# Editing a nanobody against chromosomal protein MC1

A tryptophan sits among prolines and lysines in a long loop of MC1, a chromosomal protein from DPANN archaea. The sequence used here may be one domain of it.

Target: MVKKFYIIRSGKNPKNSKDTEHVFTGASPRQAALKAAKRGYTNFMFRERGRRNSDGTVTIHVFKGSWKLVKYPRENKPSWLPDKIRMPVVKKVQTARVEEI

Starting nanobody: EVQLVESGGGLVQAGGSLRLFCAASGFTLENYYMAWLRQAPGKRREWVALINDDGKTYYADSVKDRFTISRDNAKNTVSLQMNSLKPEDTAIYFCARIESEGYGLWGQGTQVTVSS

Folding the sequences together gives this model.
């Protein structure tokens, strides 16, 4: 599986965003976003390192991150499993194309 | 495509050992809790072991100290080392990705048969 590098962008919106030093890896934007959510990022955006669209723009992926408790099958939760399992969850908010890196 | 594929099952004498492997493709397993479940003939599927995303492990009492779940995030695999096998361990063993919604992702399973 090929891992890609996603650079966190600072700023309030994709158009005015700038690269930071924070990078997450993943096979897809969603996989990288899950890692960011695990680290506590709640509203974030990133770009794939080294990737440009054919028109010269860069795609910025915008996510909302949180966590939630895992639901076990109702009939089958054994007592030895923890009552609460936290898993990161993400929601893709948008993608945007920007000219400036 | 996203999938899990179990392997390493087979026929083994009681007291013997087997190591099961679960290979994930289409996703990176390091962000997920992973589990092994098993289903013996005529019985409900039961949880055997769980490993969280940080490597903490949980086991059913019936397999504790005999089975070891582990993960290799670099190889994108989960494994189950099964020692001191008993005929009661005979089952189809399933690898599962734990989901925040829905039923989760499951493999097709691998048969383990322990003869006396």
């Amino acid at each position: 599986m090929v891992k890609k590098f996603y650079i966190i962008r600072s700023g309030k919106n994709p158009k005015n965003s700038k690269d930071t030093e924070h990078v997450f890896t993943g096979a897809s934007p969603r996989q990288a976003a899950l890692k960011a959510a695990k680290r506590g990022y709640t509203n974030f955006m990133f770009r794939e390192r080294g990737r440009r669209n054919s028109d010269g723009t860069v795609t910025i992926h915008v996510f909302k991150g949180s966590w939630k408790l895992v639901k076990y099958p109702r009939e089958n939760k054994p007592s030895w499993l923890p009552d609460k399992i936290r898993m990161p969850v993400v929601k893709k908010v948008q993608t945007a194309r920007v000219e400036e890196i | 495509e996203v999938q899990l594929v179990e392997s390493g099952g087979g026929l083994v004498q009681a007291g013997g050992s087997l190591r099961l492997f679960c290979a994930a493709s289409g996703f990176t397993l390091e962000n997920y809790y992973m589990a092994w479940l098993r289903q013996a003939p005529g019985k409900r599927r039961e949880w055997v072991a769980l490993i969280n995303d940080d490597g903490k492990t949980y086991y059913a009492d019936s397999v504790k100290d005999r089975f070891t779940i582990s993960r290799d995030n670099a190889k994108n695999t989960v494994s189950l080392q099964m020692n001191s096998l008993k005929p009661e361990d005979t089952a189809i063993y399933f690898c599962a990705r734990i989901e925040s919604e829905g039923y989760g992702l499951w493999g097709q399973g691998t048969q383990v048969t322990v003869s006396s």

Every structure and binding change below comes from computer prediction, with no laboratory measurement. Numbering runs sequentially along each chain, without an antibody scheme. Edits are always in the binder, and the parent is the best design so far.

## Y59F+S100Y

The starting nanobody has no reliable pose, so neither Y59 in CDR2 nor S100 in CDR3 has known partners. Removing a hydroxyl from one and adding a ring to the other is predicted to be neutral. Placement stays uncertain, and neither edit is kept.

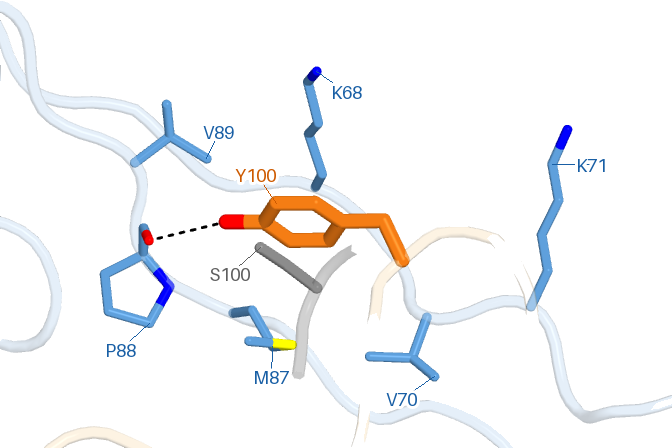
S100Y near target K68, K71 and M87, with the old side chain gray, the new one orange and target residues blue. Each close-up shows one of several predicted models, with close polar atoms joined by dashes; the text goes by what most predictions agree on, which may be fewer bonds.

## N31L+Y33R

These CDR1 residues also lack assignable contacts. With leucine and arginine, predicted affinity falls. No dependable pose explains why, and the parent stands.

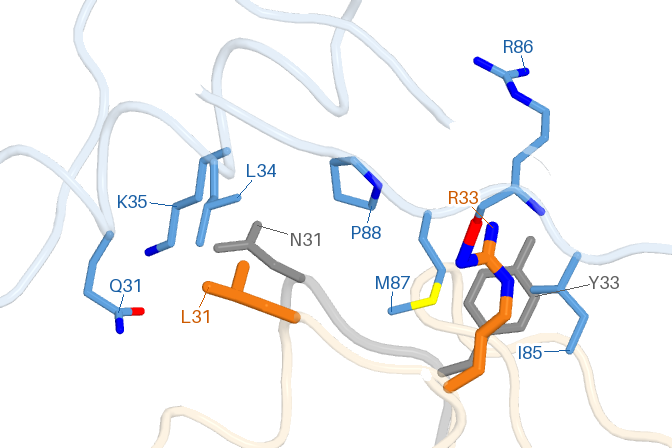
N31L+Y33R with target L34, K35, I85 and R86.

## N31V+D54E

N31, still unplaced, becomes valine, while CDR2's D54 gains a methylene. The modelled interaction gets stronger, making this the parent. A pose emerges in which V31 lies against L34 and K35 of the target helix and E54 grazes target K38. Valine's nonpolar contact may help, though the edits are not separated.

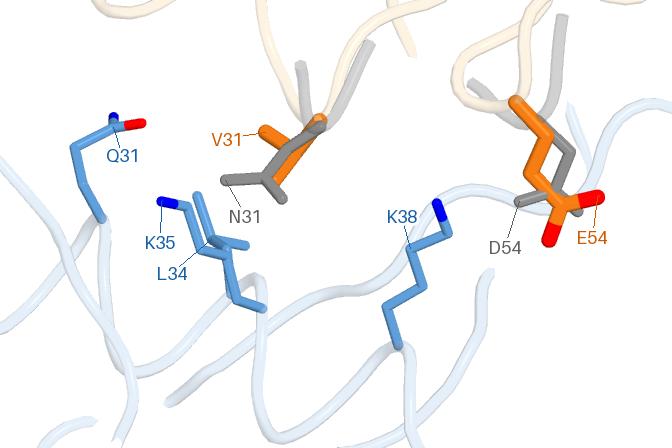
N31V+D54E beside target L34, K35 and K38.

## E30Q+V31D

In CDR1, E30 forms salt bridges with target K3 and K35, and V31 contacts target L34 and K35. Shifting the negative charge along by one position is predicted to be deleterious. The pose becomes unreliable, perhaps because the salt bridges go and a carboxylate faces leucine. The parent stays.

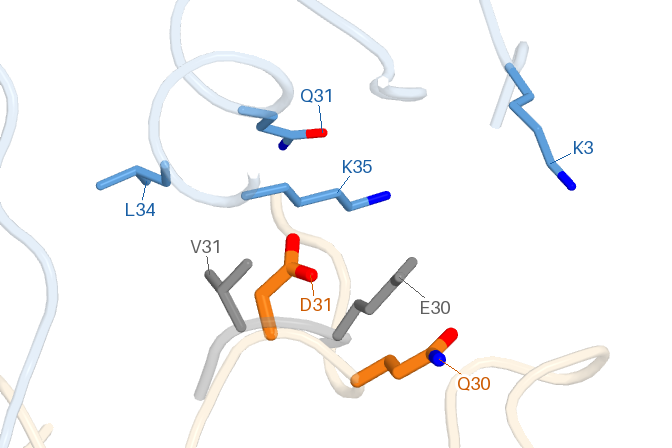
E30Q+V31D with target K3, L34 and K35.

## T28S+G102R

T28 in CDR1 rests on target Q31, and G102 in CDR3 brushes target K71. Predicted binding is essentially unchanged, so the edits are dropped. S28 keeps its contact and adds a backbone hydrogen bond, while R102 remains peripheral.

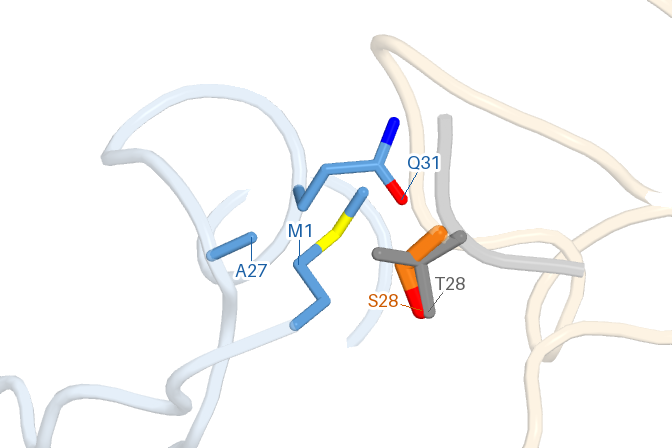
T28S near target M1, A27 and Q31.

## Y33N+D53V

Y33 lies against target I85, and D53 in CDR2 forms a salt bridge with target K38. The modelled interface improves greatly, and both edits carry forward.

N33 keeps the I85 contact and hydrogen-bonds to the target backbone at R86. V53 nestles among target K38, W67, M87 and P88, suggesting that this spot rewards nonpolar packing over charge pairing. Elsewhere, binder E54 gains a salt bridge to target R86, and the backbones of binder E30 and S100 bond to target K38 and K71, respectively.

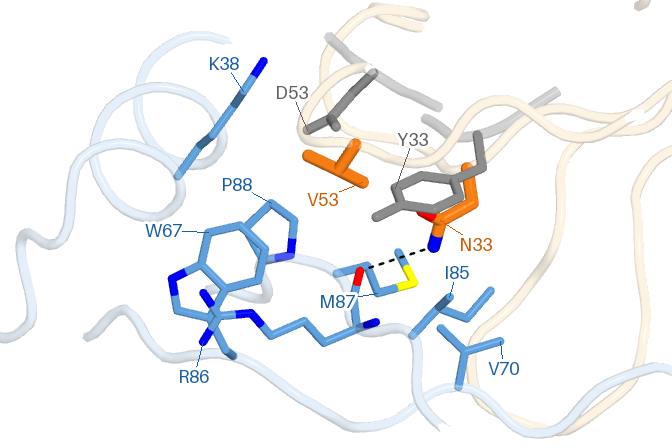
Y33N+D53V among target K38, W67, I85, R86, M87 and P88.

## V31Q+N33R

V31 touches target L34, K35 and P88, while N33 bonds to the target's R86 backbone. With these longer, polar replacements, predicted affinity falls sharply and the pose is no longer credible. Arginine may be too bulky or too positive near R86, but glutamine could share the blame. Both are discarded.

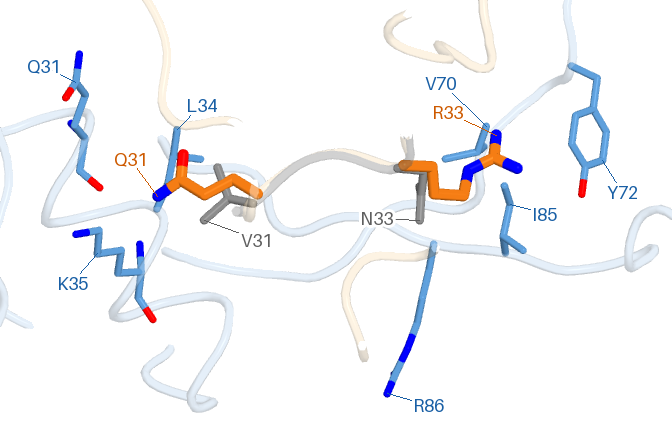
V31Q+N33R laid onto the parent's pose, with target L34, K35, I85 and R86.

## F27V+Y58K

F27 in CDR1 only skims target Q31, whereas Y58 in CDR2 lies on target W80 and P82. The modelled interaction gets much weaker, leaving the parent in place. No trustworthy pose remains. Lysine is probably a poor substitute for a ring against tryptophan and proline, and F27 may also support its own loop.

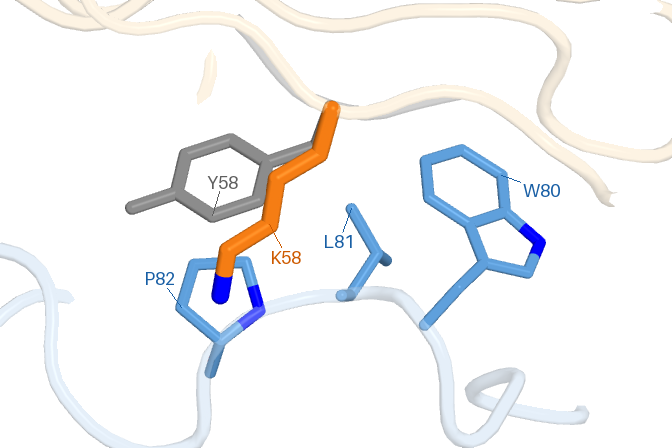
Y58K laid onto the parent's pose beside target W80, L81 and P82.

## N33M+S100Y

N33 contacts target I85 and the R86 backbone. S100 touches target K68 and M87 and pairs backbones with K71. Predicted binding is reduced, and the parent holds. M33 reaches target V70 and Y72, and Y100 reaches V89, but the extra packing apparently cannot offset losing the R86 hydrogen bond and binder E101's salt bridge to target K68.

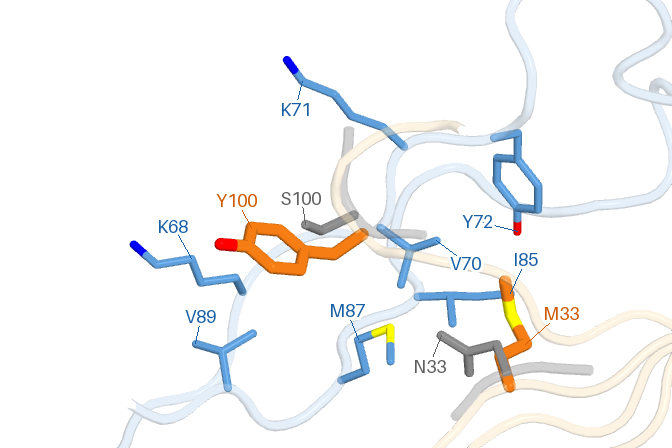
N33M+S100Y with target K68, V70, Y72, I85 and V89.

## L50H+Y59W

In CDR2, L50 meets target L81, and Y59 is at the fringe of target W80. The modelled interface deteriorates, so neither edit stays. H50 hydrogen-bonds to target Y72 instead, while W59 remains marginal. Binder W47, Y58 and A60 lose contact with target P73, P82 and W80, respectively, suggesting a poorer fit along the loop.

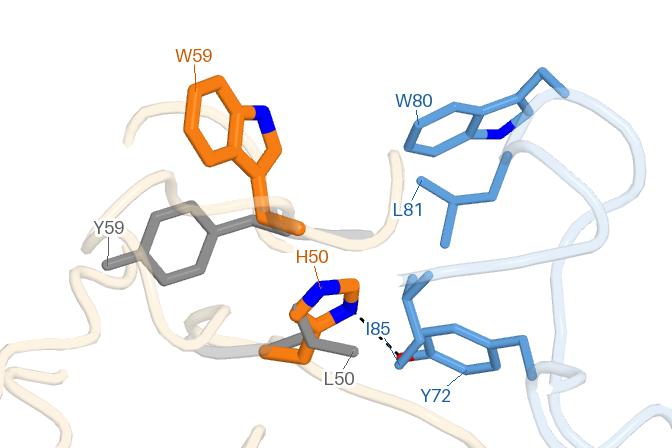
L50H+Y59W near target Y72, W80 and L81.

## F27Y+E101W

F27 has little contact with target Q31, while E101 in CDR3 pairs with target K68. These aromatic edits are predicted to be strongly deleterious and are not retained. Y27 adds nothing, and W101 only grazes target V70, K71 and P73. The salt bridge disappears, as does some packing by binder Y32, W47 and V53, so the damage probably extends beyond one charge pair.

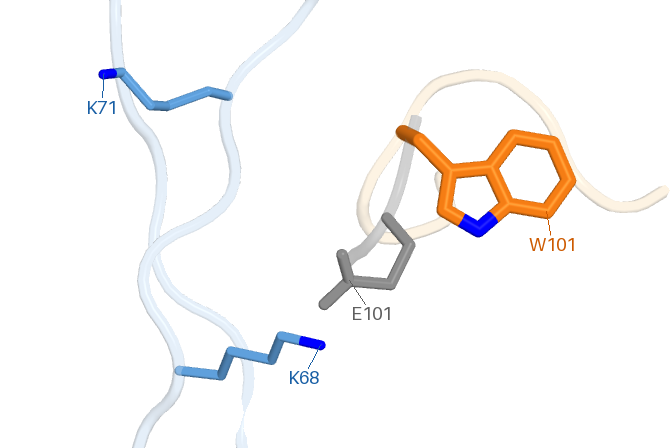
E101W with target K68 and K71.

## E99D+G102A

E99 in CDR3 lightly touches target V70, K71 and M87, and G102 pairs backbones with K71. Predicted affinity holds about level, and the parent is kept. D99 stays marginal, and A102 bonds to target R74 instead. Binder S100's K71 bond and E101's salt bridge both vanish, suggesting that CDR3 tolerates some rearrangement.

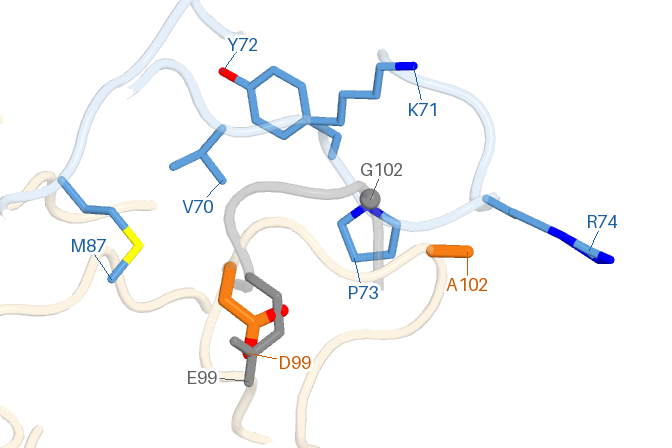
E99D+G102A near target V70, K71, R74 and M87.

## N33E+Y58I

The edits replace N33, at target I85 and R86, and Y58, on target W80 and P82. Predicted binding is greatly reduced, with no reliable pose, and the parent remains. Glutamate cannot donate asparagine's side-chain hydrogen bond, and isoleucine lacks tyrosine's flat face. Either could be responsible.

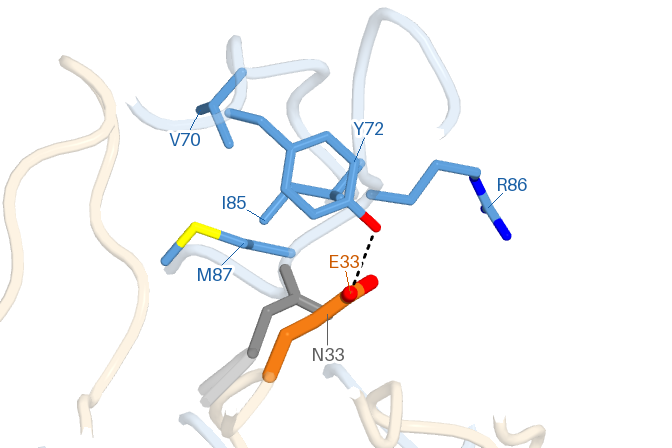
N33E with target Y72, I85 and R86.

## E54Q+Y58L

E54 forms a salt bridge with target R86, and Y58 spans target W80 and P82. The modelled interaction gets weaker, so the pair is set aside. Neutral Q54 finds no stable partner, and L58 keeps only W80. Both the charge and the ring's reach plausibly matter.

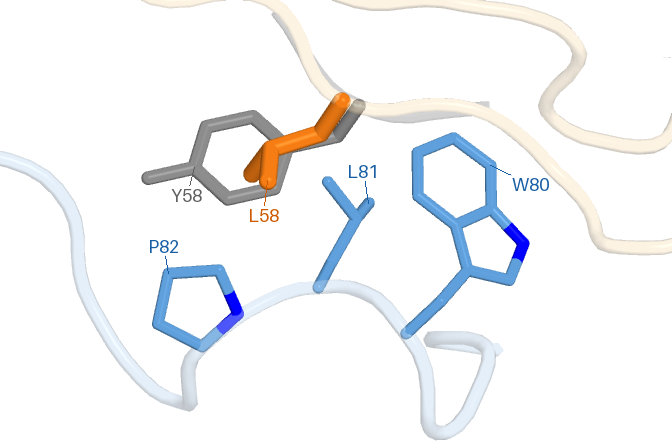
Y58L beside target W80, L81 and P82.

## V53G+S100D+G102R

V53 sits among target K38, W67, M87 and P88, while S100 and G102 both bond to the target's K71 backbone. Predicted affinity falls, and the parent is unchanged. G53 retains only a backbone bond to K38, and R102 just reaches target P73. D100 pairs with target K68 as binder E101 lets go, which probably does little to repay the lost valine packing.

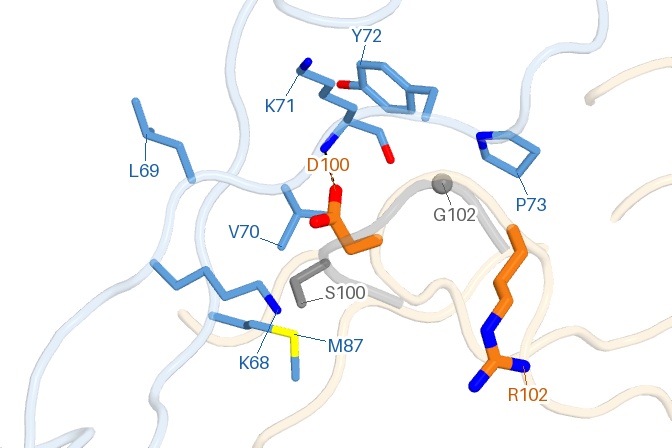
S100D+G102R with target K68, K71 and P73.

## V53E+S100E

V53 fills that same cluster, and S100 touches target K68 and M87. With two glutamates, the modelled interface deteriorates badly, and neither is kept. E53 and E100 form salt bridges to target R86 and K68, respectively. However, position 53 loses M87 and P88, and binder E101 loses K68. Charge pairing again seems a poor trade for nonpolar fit.

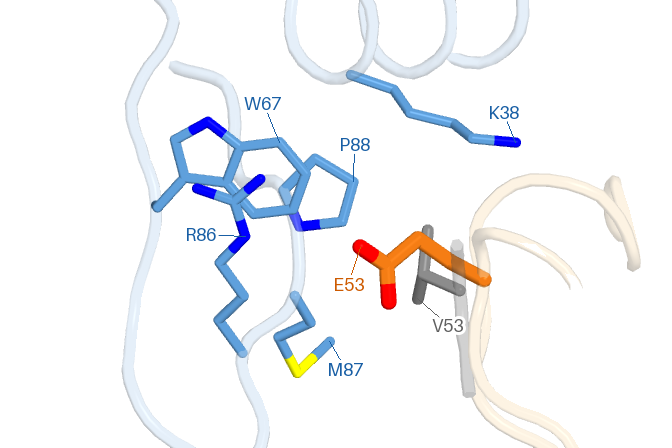
V53E among target K38, W67, R86, M87 and P88.

## T28L+Y32N+S100R

T28 hydrogen-bonds to target Q31 and touches K35, Y32 in CDR1 rests on target M87, and S100 contacts target K68, M87 and K71. The combination is predicted to be beneficial and becomes the parent.

L28 lies against Q31 and K35, and binder E54 gains packing on target W67. Yet N32 nearly leaves M87, binder E101's salt bridge goes, and binder R100 and R71 sit near the like charges of target K68 and K38. Added packing may help, but the contacts do not fully explain the gain.

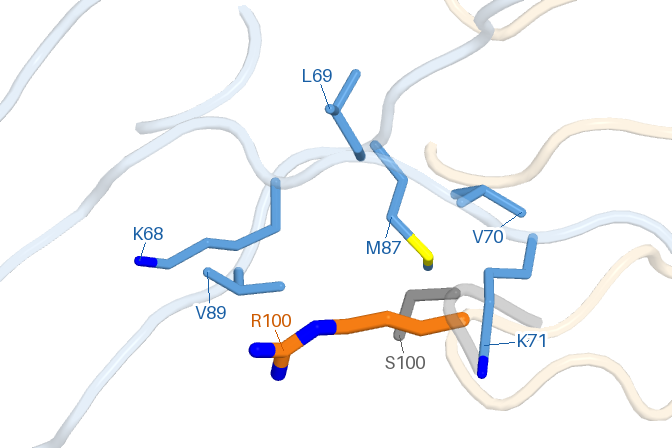
S100R with target K68, K71, M87 and V89.

## V31Y+Y59G+I98V

V31 contacts target L34 and P88, Y59 skirts target W80, and I98 in CDR3 rests on target V70 and P73. The modelled interaction gets far weaker, and the parent stands. Y31 additionally reaches target K35 and K38, but binder L28 and E30 lose their packing on K35, suggesting crowding. V98 makes only glancing contacts, and G59 stays peripheral.

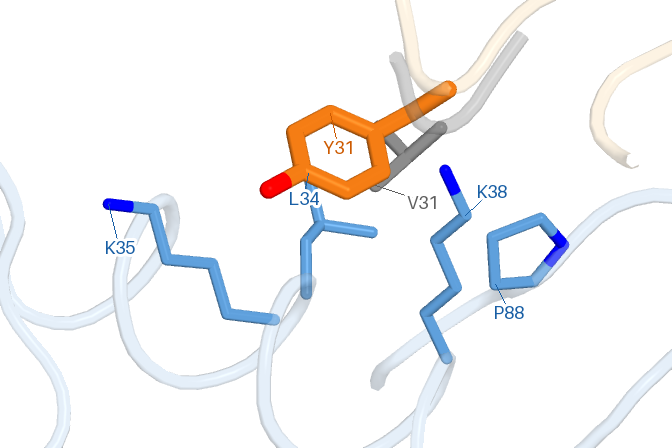
V31Y beside target L34, K35, K38 and P88.

## The final design and what MC1 favors

The best design carries T28L+N31V+Y32N+Y33N+D53V+D54E+S100R. Its predicted binding is far better than the start's, and its interface is modelled with confidence.

Final nanobody: EVQLVESGGGLVQAGGSLRLFCAASGFLLEVNNMAWLRQAPGKRREWVALINVEGKTYYADSVKDRFTISRDNAKNTVSLQMNSLKPEDTAIYFCARIEREGYGLWGQGTQVTVSS

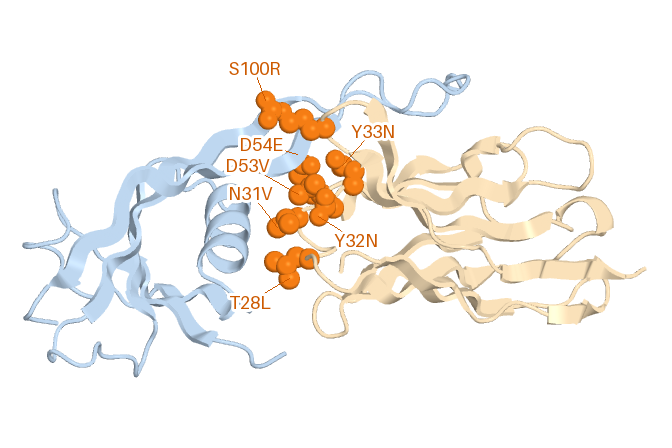
The final complex, with the target pale blue, the binder pale orange and side chains that differ from the start as orange spheres.

Every design combines edits, so single-position preferences are inferences. The predictions favor compact nonpolar side chains at binder position 31, against target L34 and P88, and at 53, against target K38, W67, M87 and P88. They favor asparagine at 33 to bond with the target's R86 backbone, and glutamates at 30 and 54 to pair with target K35 and R86.

Along the target's long loop, binder W47, L50, Y58, A60 and I98 provide a largely nonpolar surface. Y58's ring on target W80 and P82 looks especially worth keeping. Binder positions 99, 100 and 102 appear more tolerant, and E101's salt bridge is dispensable.

The predictions argue against bulky or polar replacements for V31, long or charged side chains at 33, and acids or glycine at 53. Although this surface is rich in lysine, they do not favor adding salt bridges at the expense of close packing.